Side-chain swaps in a minibinder against a Shedu SduA domain

The site on this target, an SduA domain-containing protein of the Shedu anti-phage system from Actinomycetes, posed a problem of mixed chemistry. Arginines and glutamates lay among aliphatic and aromatic side chains, so the 87-residue minibinder had to cover nonpolar surface without stranding charges. All structures and binding effects described here were predicted by computation, and none was measured.

Target sequence: MNDYEEYARYVTAEMTRNGYPKLCVARGDLDEATITAYESELEAATDERPLQRFFEDHPGVLAGELRANCRWVLPQVSLGGRYVPDFLTARLDSGGVHWTLVELESPVVQLFTQDGQPRKELRKGLSQVQDWRDWLAANRDLARRSRADQGLGLIGIDHLASGIVIIGRRHHRSLADQERLKSLIFRERVLIRSYDWLLEEARWRVAQRGELARDKTVMCEECALPGRTFR

Starting binder: HDFFLSEAELEAAERRLARAIRRLGGDRAAEIVARFLAVEEGQEDEDDFELFAGEDDDAREIKHLFLAAPGSDRSRERLMAVLARER

Co-folded model of the target and the binder:
């Protein structure tokens, strides 16, 4: 068993003890029916609240934009009673635990004014992610400490956690908006993505489920077993 | 590494990759692959890759195909050969 496999077992055990169940894409916690339901929820939504509930019921949709071995999707974790991110997600690879701070904003808004200024929903989402990072910078030990010791049990989290704001629809974005987003994402170090992007990432995982089940089921059990690779 | 795509799955992945490369353009496809490999090796931040790839459907397809074919797997060599041919 190499050092990374031993660490993966440790992280998985600690997250479980803290009450944070691990997701495994290969277990079929995301399927075609869920994709169809997401499409319907998105088509009907007038704000982010039905979508937040949908993702709480179907956390596999938020399993990330890049492949990961095993994941955690944590809704509504209170940061010291001060902030409550819509979701915290985690993935584990050979570089350790990688946390992402997730903010959901309205699916029906435009991102920029005609003059190219970020609209209030986009500004709010970016500001919230930065507030959460600031809190994590000031409270790293509390965030990482086990829940049994009155911490949050967020193993390996710090203020360098990735950030993503899910906002709007892809077809509402002009080419000029895309250029503005590149600059804004770079400066803020927070990804800005449409709900359509999230849908397509989830659709891909379902389409790959047969192949991923052979690989991910073995990798999921084998995050803790010697002689296997994980990412 | 014991995880392999079946021959049929690999042939389908090769066709999907070739199509994405033709639609995206060979130079941009090669750059997407190079940056993905850099992320995989820990040389590039995932956020920077996602900024570069954007919400382009063909760039996403390429990312997903390479995610399905781990770097130590023979499948990866087959996908790299497709890139070389289609570029």
């Amino acid at each position: 068993m190499n050092d990374y496999e031993e660490y993966a077992r440790y992280v998985t055990a600690e997250m479980t003890r803290n009450g944070y169940p691990k997701l495994c894409v290969a277990r079929g916690d995301l399927d075609e029916a869920t994709i169809t339901a997401y499409e319907s929820e998105l088509e009907a939504a007038t704000d982010e609240r039905p979508l937040q509930r949908f993702f709480e019921d179907h956390p596999g949709v938020l399993a990330g934009e890049l492949r990961a071995n095993c994941r955690w999707v944590l809704p509504q974790v209170s940061l010291g009673g001060r902030y409550v991110p819509d979701f915290l997600t985690a993935r584990l690879d050979s570089g350790g635990v990688h946390w992402t701070l997730v903010e959901l904003e309205s699916p029906v808004v435009q991102l920029f004014t005609q003059d190219g200024q970020p609209r209030k929903e986009l500004r709010k989402g970016l500001s919230q992610v930065q507030d959460w990072r600031d809190w994590l910078a000031a409270n790293r030990d509390l965030a990482r400490r086990s829940r049994a010791d009155q911490g949050l049990g967020l193993i390996g989290i710090d203020h360098l956690a990735s950030g993503i704001v899910i906002i709007g629809r892809r077809h509402h974005r002009s080419l000029a908006d895309q250029e503005r987003l590149k600059s804004l994402i770079f400066r803020e170090r927070v990804l800005i993505r449409s709900y359509d992007w999230l849908l397509e990432e989830a659709r891909w995982r379902v389409a790959q489920r047969g192949e991923l089940a052979r690989d991910k089921t073995v990798m999921c059990e084998e995050c803790a077993l010697p002689g296997r690779t994980f990412r | 590494h014991d995880f392999f795509l079946s021959e049929a799955e690999l042939e389908a992945a090769e066709r999907r990759l070739a199509r994405a490369i033709r639609r995206l353009g060979g130079d941009r496809a090669a750059e997407i692959v190079a940056r993905f490999l850099a992320v995989e090796e820990g040389q590039e931040d995932e956020d920077d890759f996602e900024l570069f790839a954007g919400e382009d459907d063909d760039a996403r397809e390429i990312k997903h195909l390479f995610l399905a074919a781990p770097g130590s797997d023979r499948s990866r060599e087959r996908l790299m050969a497709v890139l070389a041919r289609e570029r």

Each candidate was made from the reference, meaning the best design up to that point, and compared with it. All swaps were in the binder.

(1) H1Q replaced a loop residue with no lasting target contact, and R16T a helix 1 residue that grazed target W204 and Q208. Bearing these swaps, the binder was predicted to bind with about the same strength, and the reference stood. Neither new residue held a contact, although the pose shifted, bringing binder E40 into a salt bridge with target R67 and binder R76 near the same positive charge. Both swapped positions appeared peripheral.

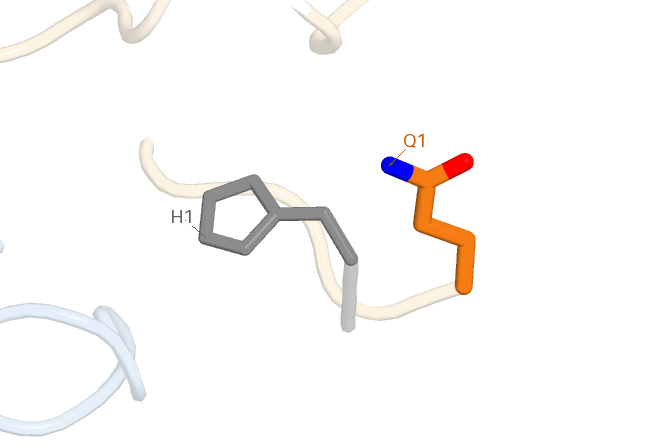
H1Q with the old binder overlaid on the new pose, the old side chain gray and the new one orange; target residues, blue in these close-ups, are too distant to appear. In every panel, a dashed line is a polar contact in that particular model; the text goes by what most predictions agree on, which may be fewer bonds.

(2) E55Y replaced a loop glutamate that formed a salt bridge with target R173, hydrogen-bonded to the backbone and side chain of S194, and lay against R170, R193 and W197. In simulations of the complex, the variant was predicted to bind less favorably than the reference, and it was dropped. It could not be placed reliably on the target. A neutral ring probably could not stand in for a carboxylate among three arginines.

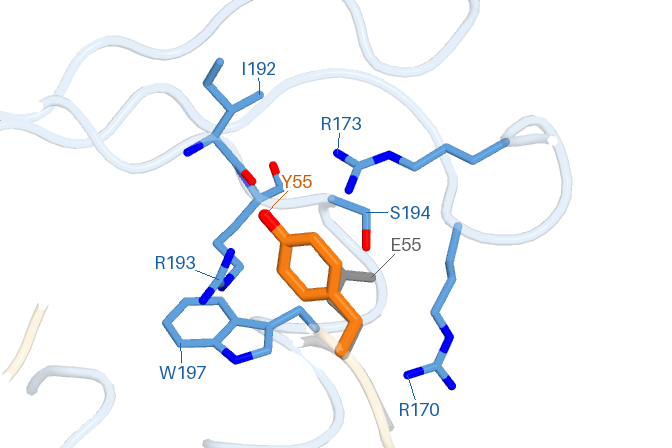
E55Y overlaid on the earlier pose, with target R170, R173, R193, S194 and W197.

(3) H64V changed a helix 4 histidine that hydrogen-bonded to target E201 and W204 and rested on the latter. The swap yielded a binder predicted to grip less firmly, and it was set aside. Its position on the target was uncertain. Valine has neither a flat ring nor side-chain hydrogen-bonding groups, which may explain the loss.

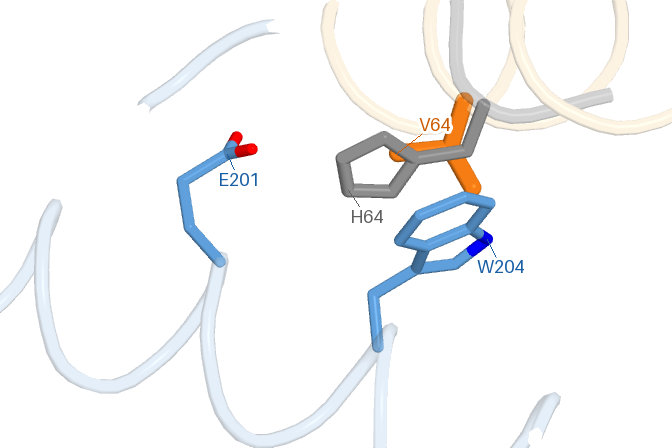
H64V overlaid on the earlier pose, with target E201 and W204.

(4) E40Y altered a helix 2 residue that brushed target R231, while E55K changed the glutamate paired with target R173. With these swaps, the modelled binder gripped the target worse and was not kept. No dependable binding mode emerged. A lysine among arginines was the likelier cause, but the pair could not be separated here.

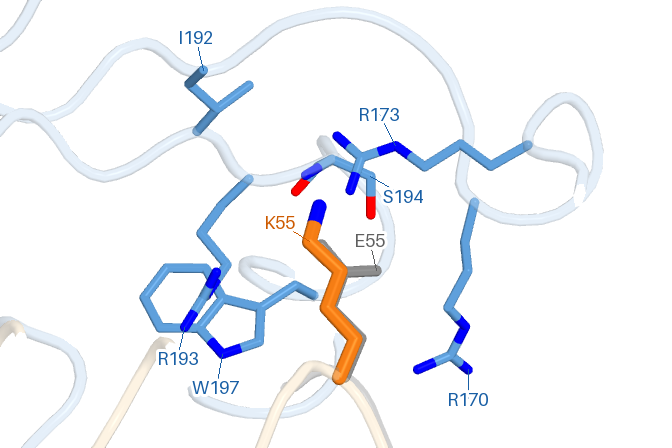
E55K overlaid on the earlier pose, with target R170, R173, R193 and S194.

(5) L51Y changed a helix 3 leucine lying against target K182 and I185, and A68L a helix 4 alanine just reaching target Q208. Together they produced tighter predicted binding and gave a new reference. Y51 contacted target I185 and L68 covered target W204 and Q208, while binder R60 lost its salt bridge to target E201. Added nonpolar contact at the tryptophan plausibly helped, though neither swap was tested alone.

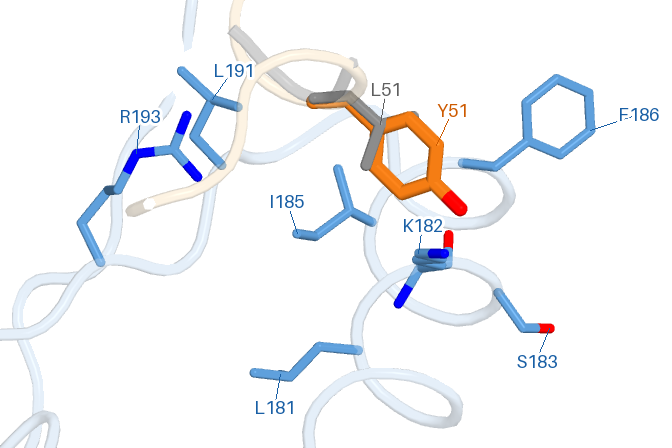
L51Y with nearby target residues, including K182, I185, F186 and L191.

(6) F3W replaced a loop residue resting on target L212 and D215. E46R reversed a helix 3 charge that paired with target R91 but sat close to target E65. Bearing both, the binder was predicted to bind more strongly and became the reference. W3 only skimmed target D215, whereas R46 formed a salt bridge with target E65 and lay against R91 despite their like charges. One attraction and one repulsion had been traded for another of each, so the contacts did not clearly explain the gain.

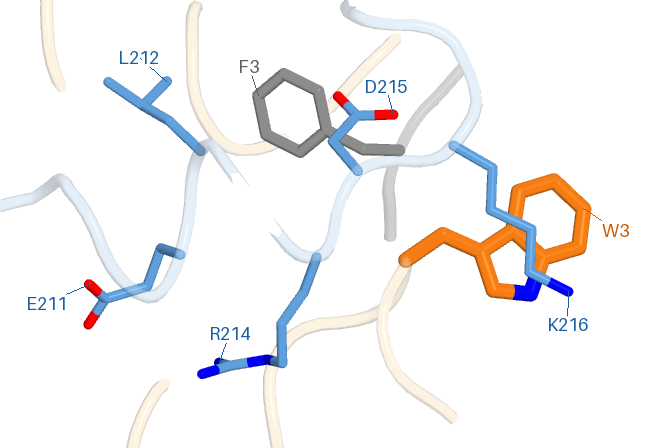
F3W with target E211, L212, R214 and D215.

(7) E50I replaced a helix 3 glutamate that contacted target L191 and held R193 through a salt bridge and a backbone hydrogen bond. L67G removed a helix 4 side chain touching target E65 and W204, at a position whose backbone bonded to target R67. In simulations, this variant's computed binding was far less favorable, and it was discarded. Its placement was unresolved. Either the missing charge or a helix loosened by glycine could have been responsible.

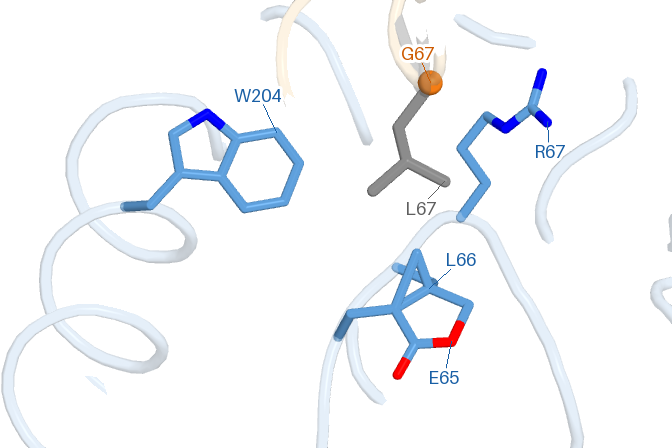
L67G overlaid on the earlier pose, with target E65, L66, R67 and W204.

(8) E55K, this time alone, changed the glutamate that engaged target R170, R173 and S194. It yielded a binder predicted to grip far less firmly, with no trustworthy pose, and the reference stood. Since tyrosine and lysine had both fared poorly, this arginine-rich pocket appeared to need a negative charge.

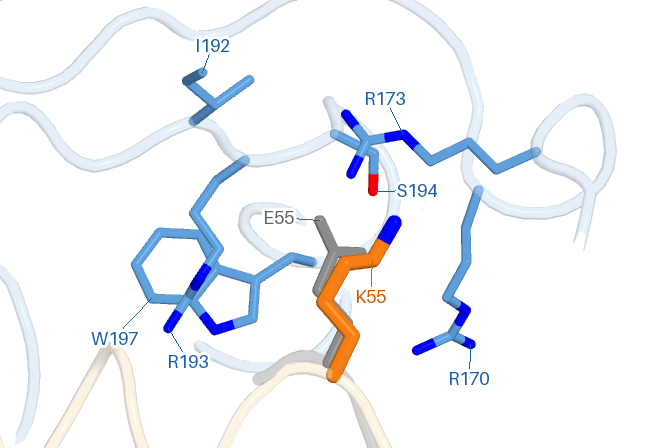
E55K overlaid on the earlier pose, with target R170, R173, S194 and W197.

(9) Y51R replaced a ring now lying on target I185, R189 and L191, and G54R a loop glycine at the edge of target R193. With these swaps, the predicted grip was much worse, and neither was retained. The complex was poorly defined. Two added positive charges near target arginines probably caused repulsion, though losing the ring or the glycine's flexibility may also have mattered.

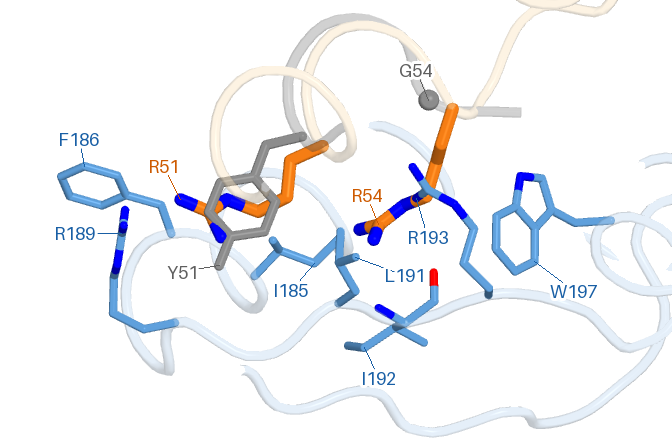
Y51R and G54R overlaid on the earlier pose, with target I185, R189, L191 and R193.

(10) D47F replaced a helix 3 aspartate that hydrogen-bonded to target S162. The swap produced tighter predicted binding and was carried forward. F47 settled against target I185, R189, V190 and L191, while binder Y51 left R189 and L191 for target K182 and F186. Elsewhere, binder L5 gained contact with target E211, and binder L67 lost contact with target W204. Burying a ring on this largely aliphatic patch was probably worth more than the hydrogen bond.

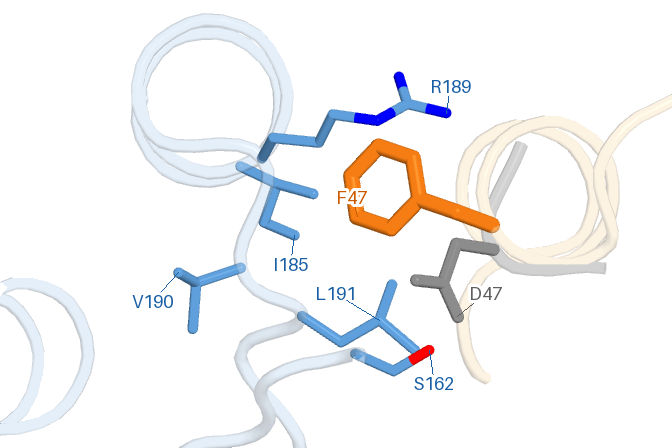
D47F with target S162, I185, R189, V190 and L191.

(11) L67F changed the leucine that lay against target R67 and bonded to it through the backbone, and A69V a loop residue in slight contact with the same arginine. Bearing these swaps, the binder was predicted to bind much less strongly and was dropped. No reliable arrangement was found. Crowding by either bulkier side chain was a possible cause.

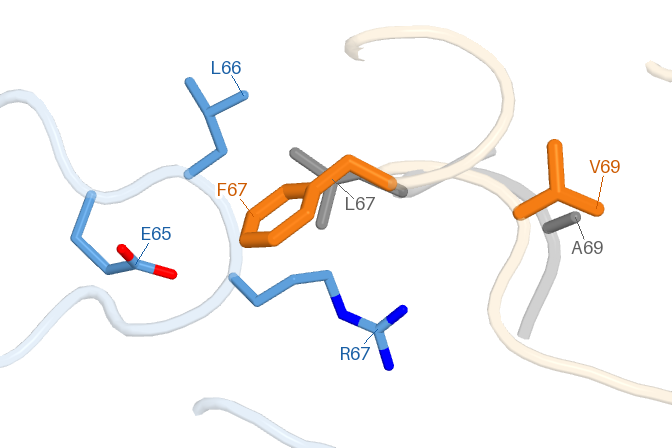
L67F and A69V overlaid on the earlier pose, with target E65, L66 and R67.

(12) E50R reversed the charge paired with target R193, and P70L replaced a loop proline that brushed target R67. In simulations, the variant was predicted to bind far less favorably, and it was not adopted. Its pose was uncertain. Both candidates lacking E50 had now lost heavily, suggesting that the salt bridge mattered, although each carried a second swap.

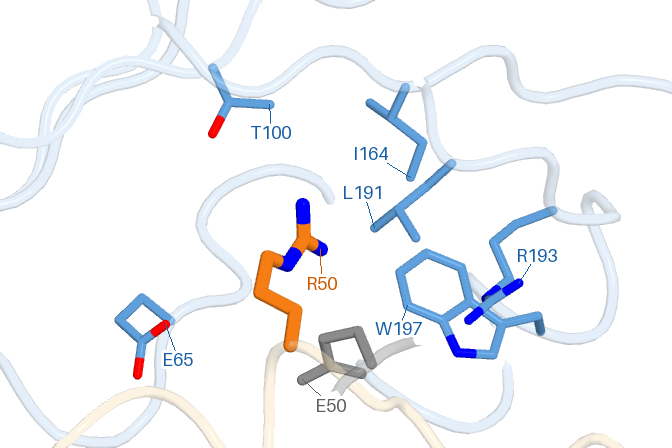
E50R with target residues including E65, L191, R193 and W197.

(13) R46P replaced the arginine paired with target E65, and F47D exchanged the ring on target I185, R189, V190 and L191 for the original aspartate. These yielded a binder predicted to grip less firmly, so the reference stood. P46 only grazed target R91, D47 regained its bond to target S162, and binder Y51 returned to target R189 and L191. Undoing D47F probably contributed, as might the lost salt bridge or a proline in the helix.

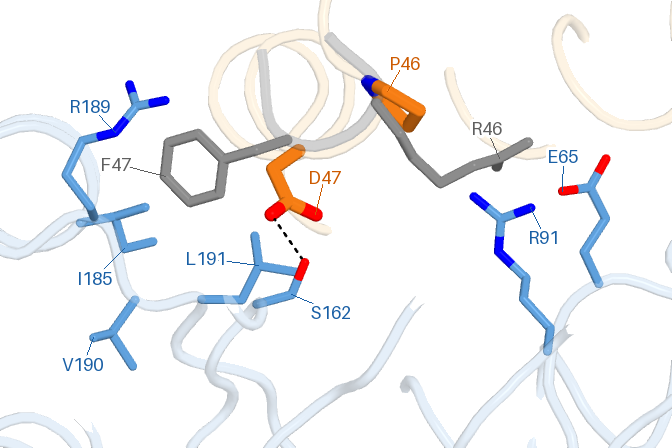
R46P and F47D with target E65, R91, S162, I185, R189 and L191.

(14) F4Y changed a loop residue resting on target E211 and D215, and A69Q the alanine at the fringe of target R67. With these swaps, the modelled grip was about the same, and the reference was retained. Y4 lightly touched target R214, D215 and F230, and Q69 remained marginal to R67. Neither new polar group appeared to find a firm partner.

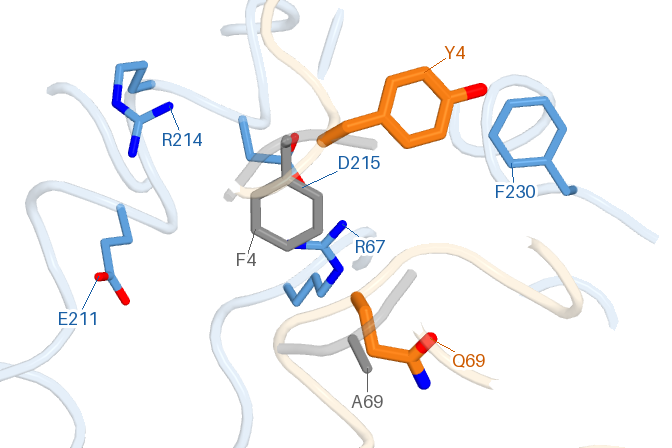
F4Y and A69Q with target R67, E211, R214, D215 and F230.

(15) Y51A removed the ring lying on target K182, I185 and F186, and L67Q changed the leucine beside target R67. The pair produced tighter predicted binding and became the reference. A51 touched only target F186, while Q67 kept the contacts with target R67 and added a hydrogen bond to target E65. Binder K63 lost its salt bridge to target E201, but binder R76 no longer sat near the like charge of target R67. The new hydrogen bond may have helped, and F47 may have made a large residue at 51 unnecessary, but neither swap was isolated.

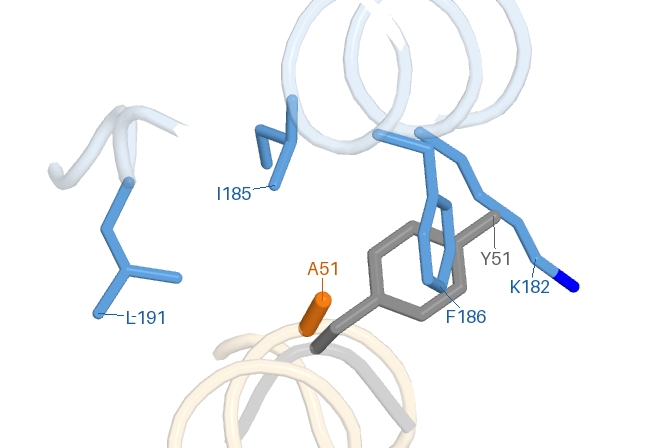
Y51A with target K182, I185, F186 and L191.

(16) W3G, in the N-terminal loop, and A12V, in helix 1, changed residues that had no persistent target contact in the reference. Bearing them, the binder was predicted to bind less strongly and was set aside. G3 skimmed target E211, R214 and D215, and V12 made no stable contact. Binder E61 lost a hydrogen bond to target W204, while binder K63 regained target E201 and binder P70 met target R67. These scattered changes did not account for the decline.

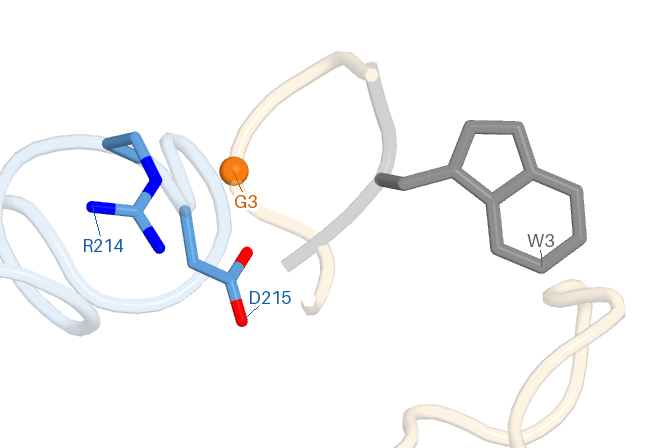
W3G with the old binder overlaid on the new pose, beside target R214 and D215.

Candidate 15 was the best design overall. It carried F3W, E46R, D47F, L51A, L67Q and A68L, had a confidently modelled interface, and was predicted to bind far better than the starting binder.

Final binder: HDWFLSEAELEAAERRLARAIRRLGGDRAAEIVARFLAVEEGQEDRFDFEAFAGEDDDAREIKHLFQLAPGSDRSRERLMAVLARER

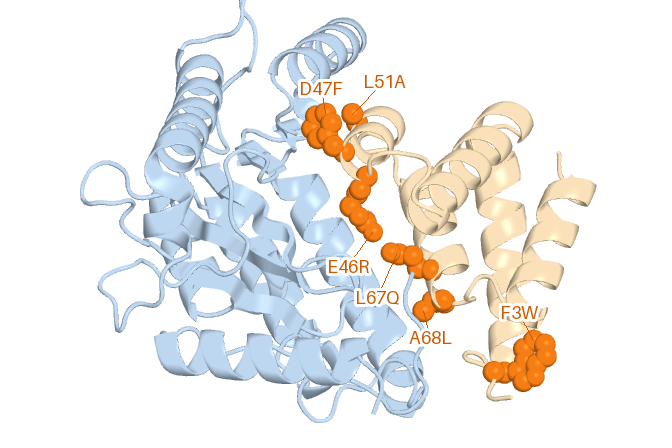
The whole final complex, with the target pale blue, the binder pale orange and the side chains that differ from the start as orange spheres.

The predictions favored a binder that met the target's arginines with acids and covered its nonpolar patches. Single swaps gave the clearest support to three binder positions: glutamate at 55 for target R173 and S194, an aromatic ring at 47 on target I185, V190 and L191, and histidine at 64 against target E201 and W204. Paired swaps gave weaker support to glutamate at 50 for target R193, arginine at 46 and glutamine at 67 for target E65, and leucine at 68 on target W204, with alanine sufficient at 51 once F47 was present. Binder D45 and D48 (with target R189) and D57 (with target R170) also formed salt bridges but were never varied. The predictions argued against removing the acids at 50 and 55, adding positive charge between positions 50 and 55, and, less certainly, placing glycine or a bulky ring at 67.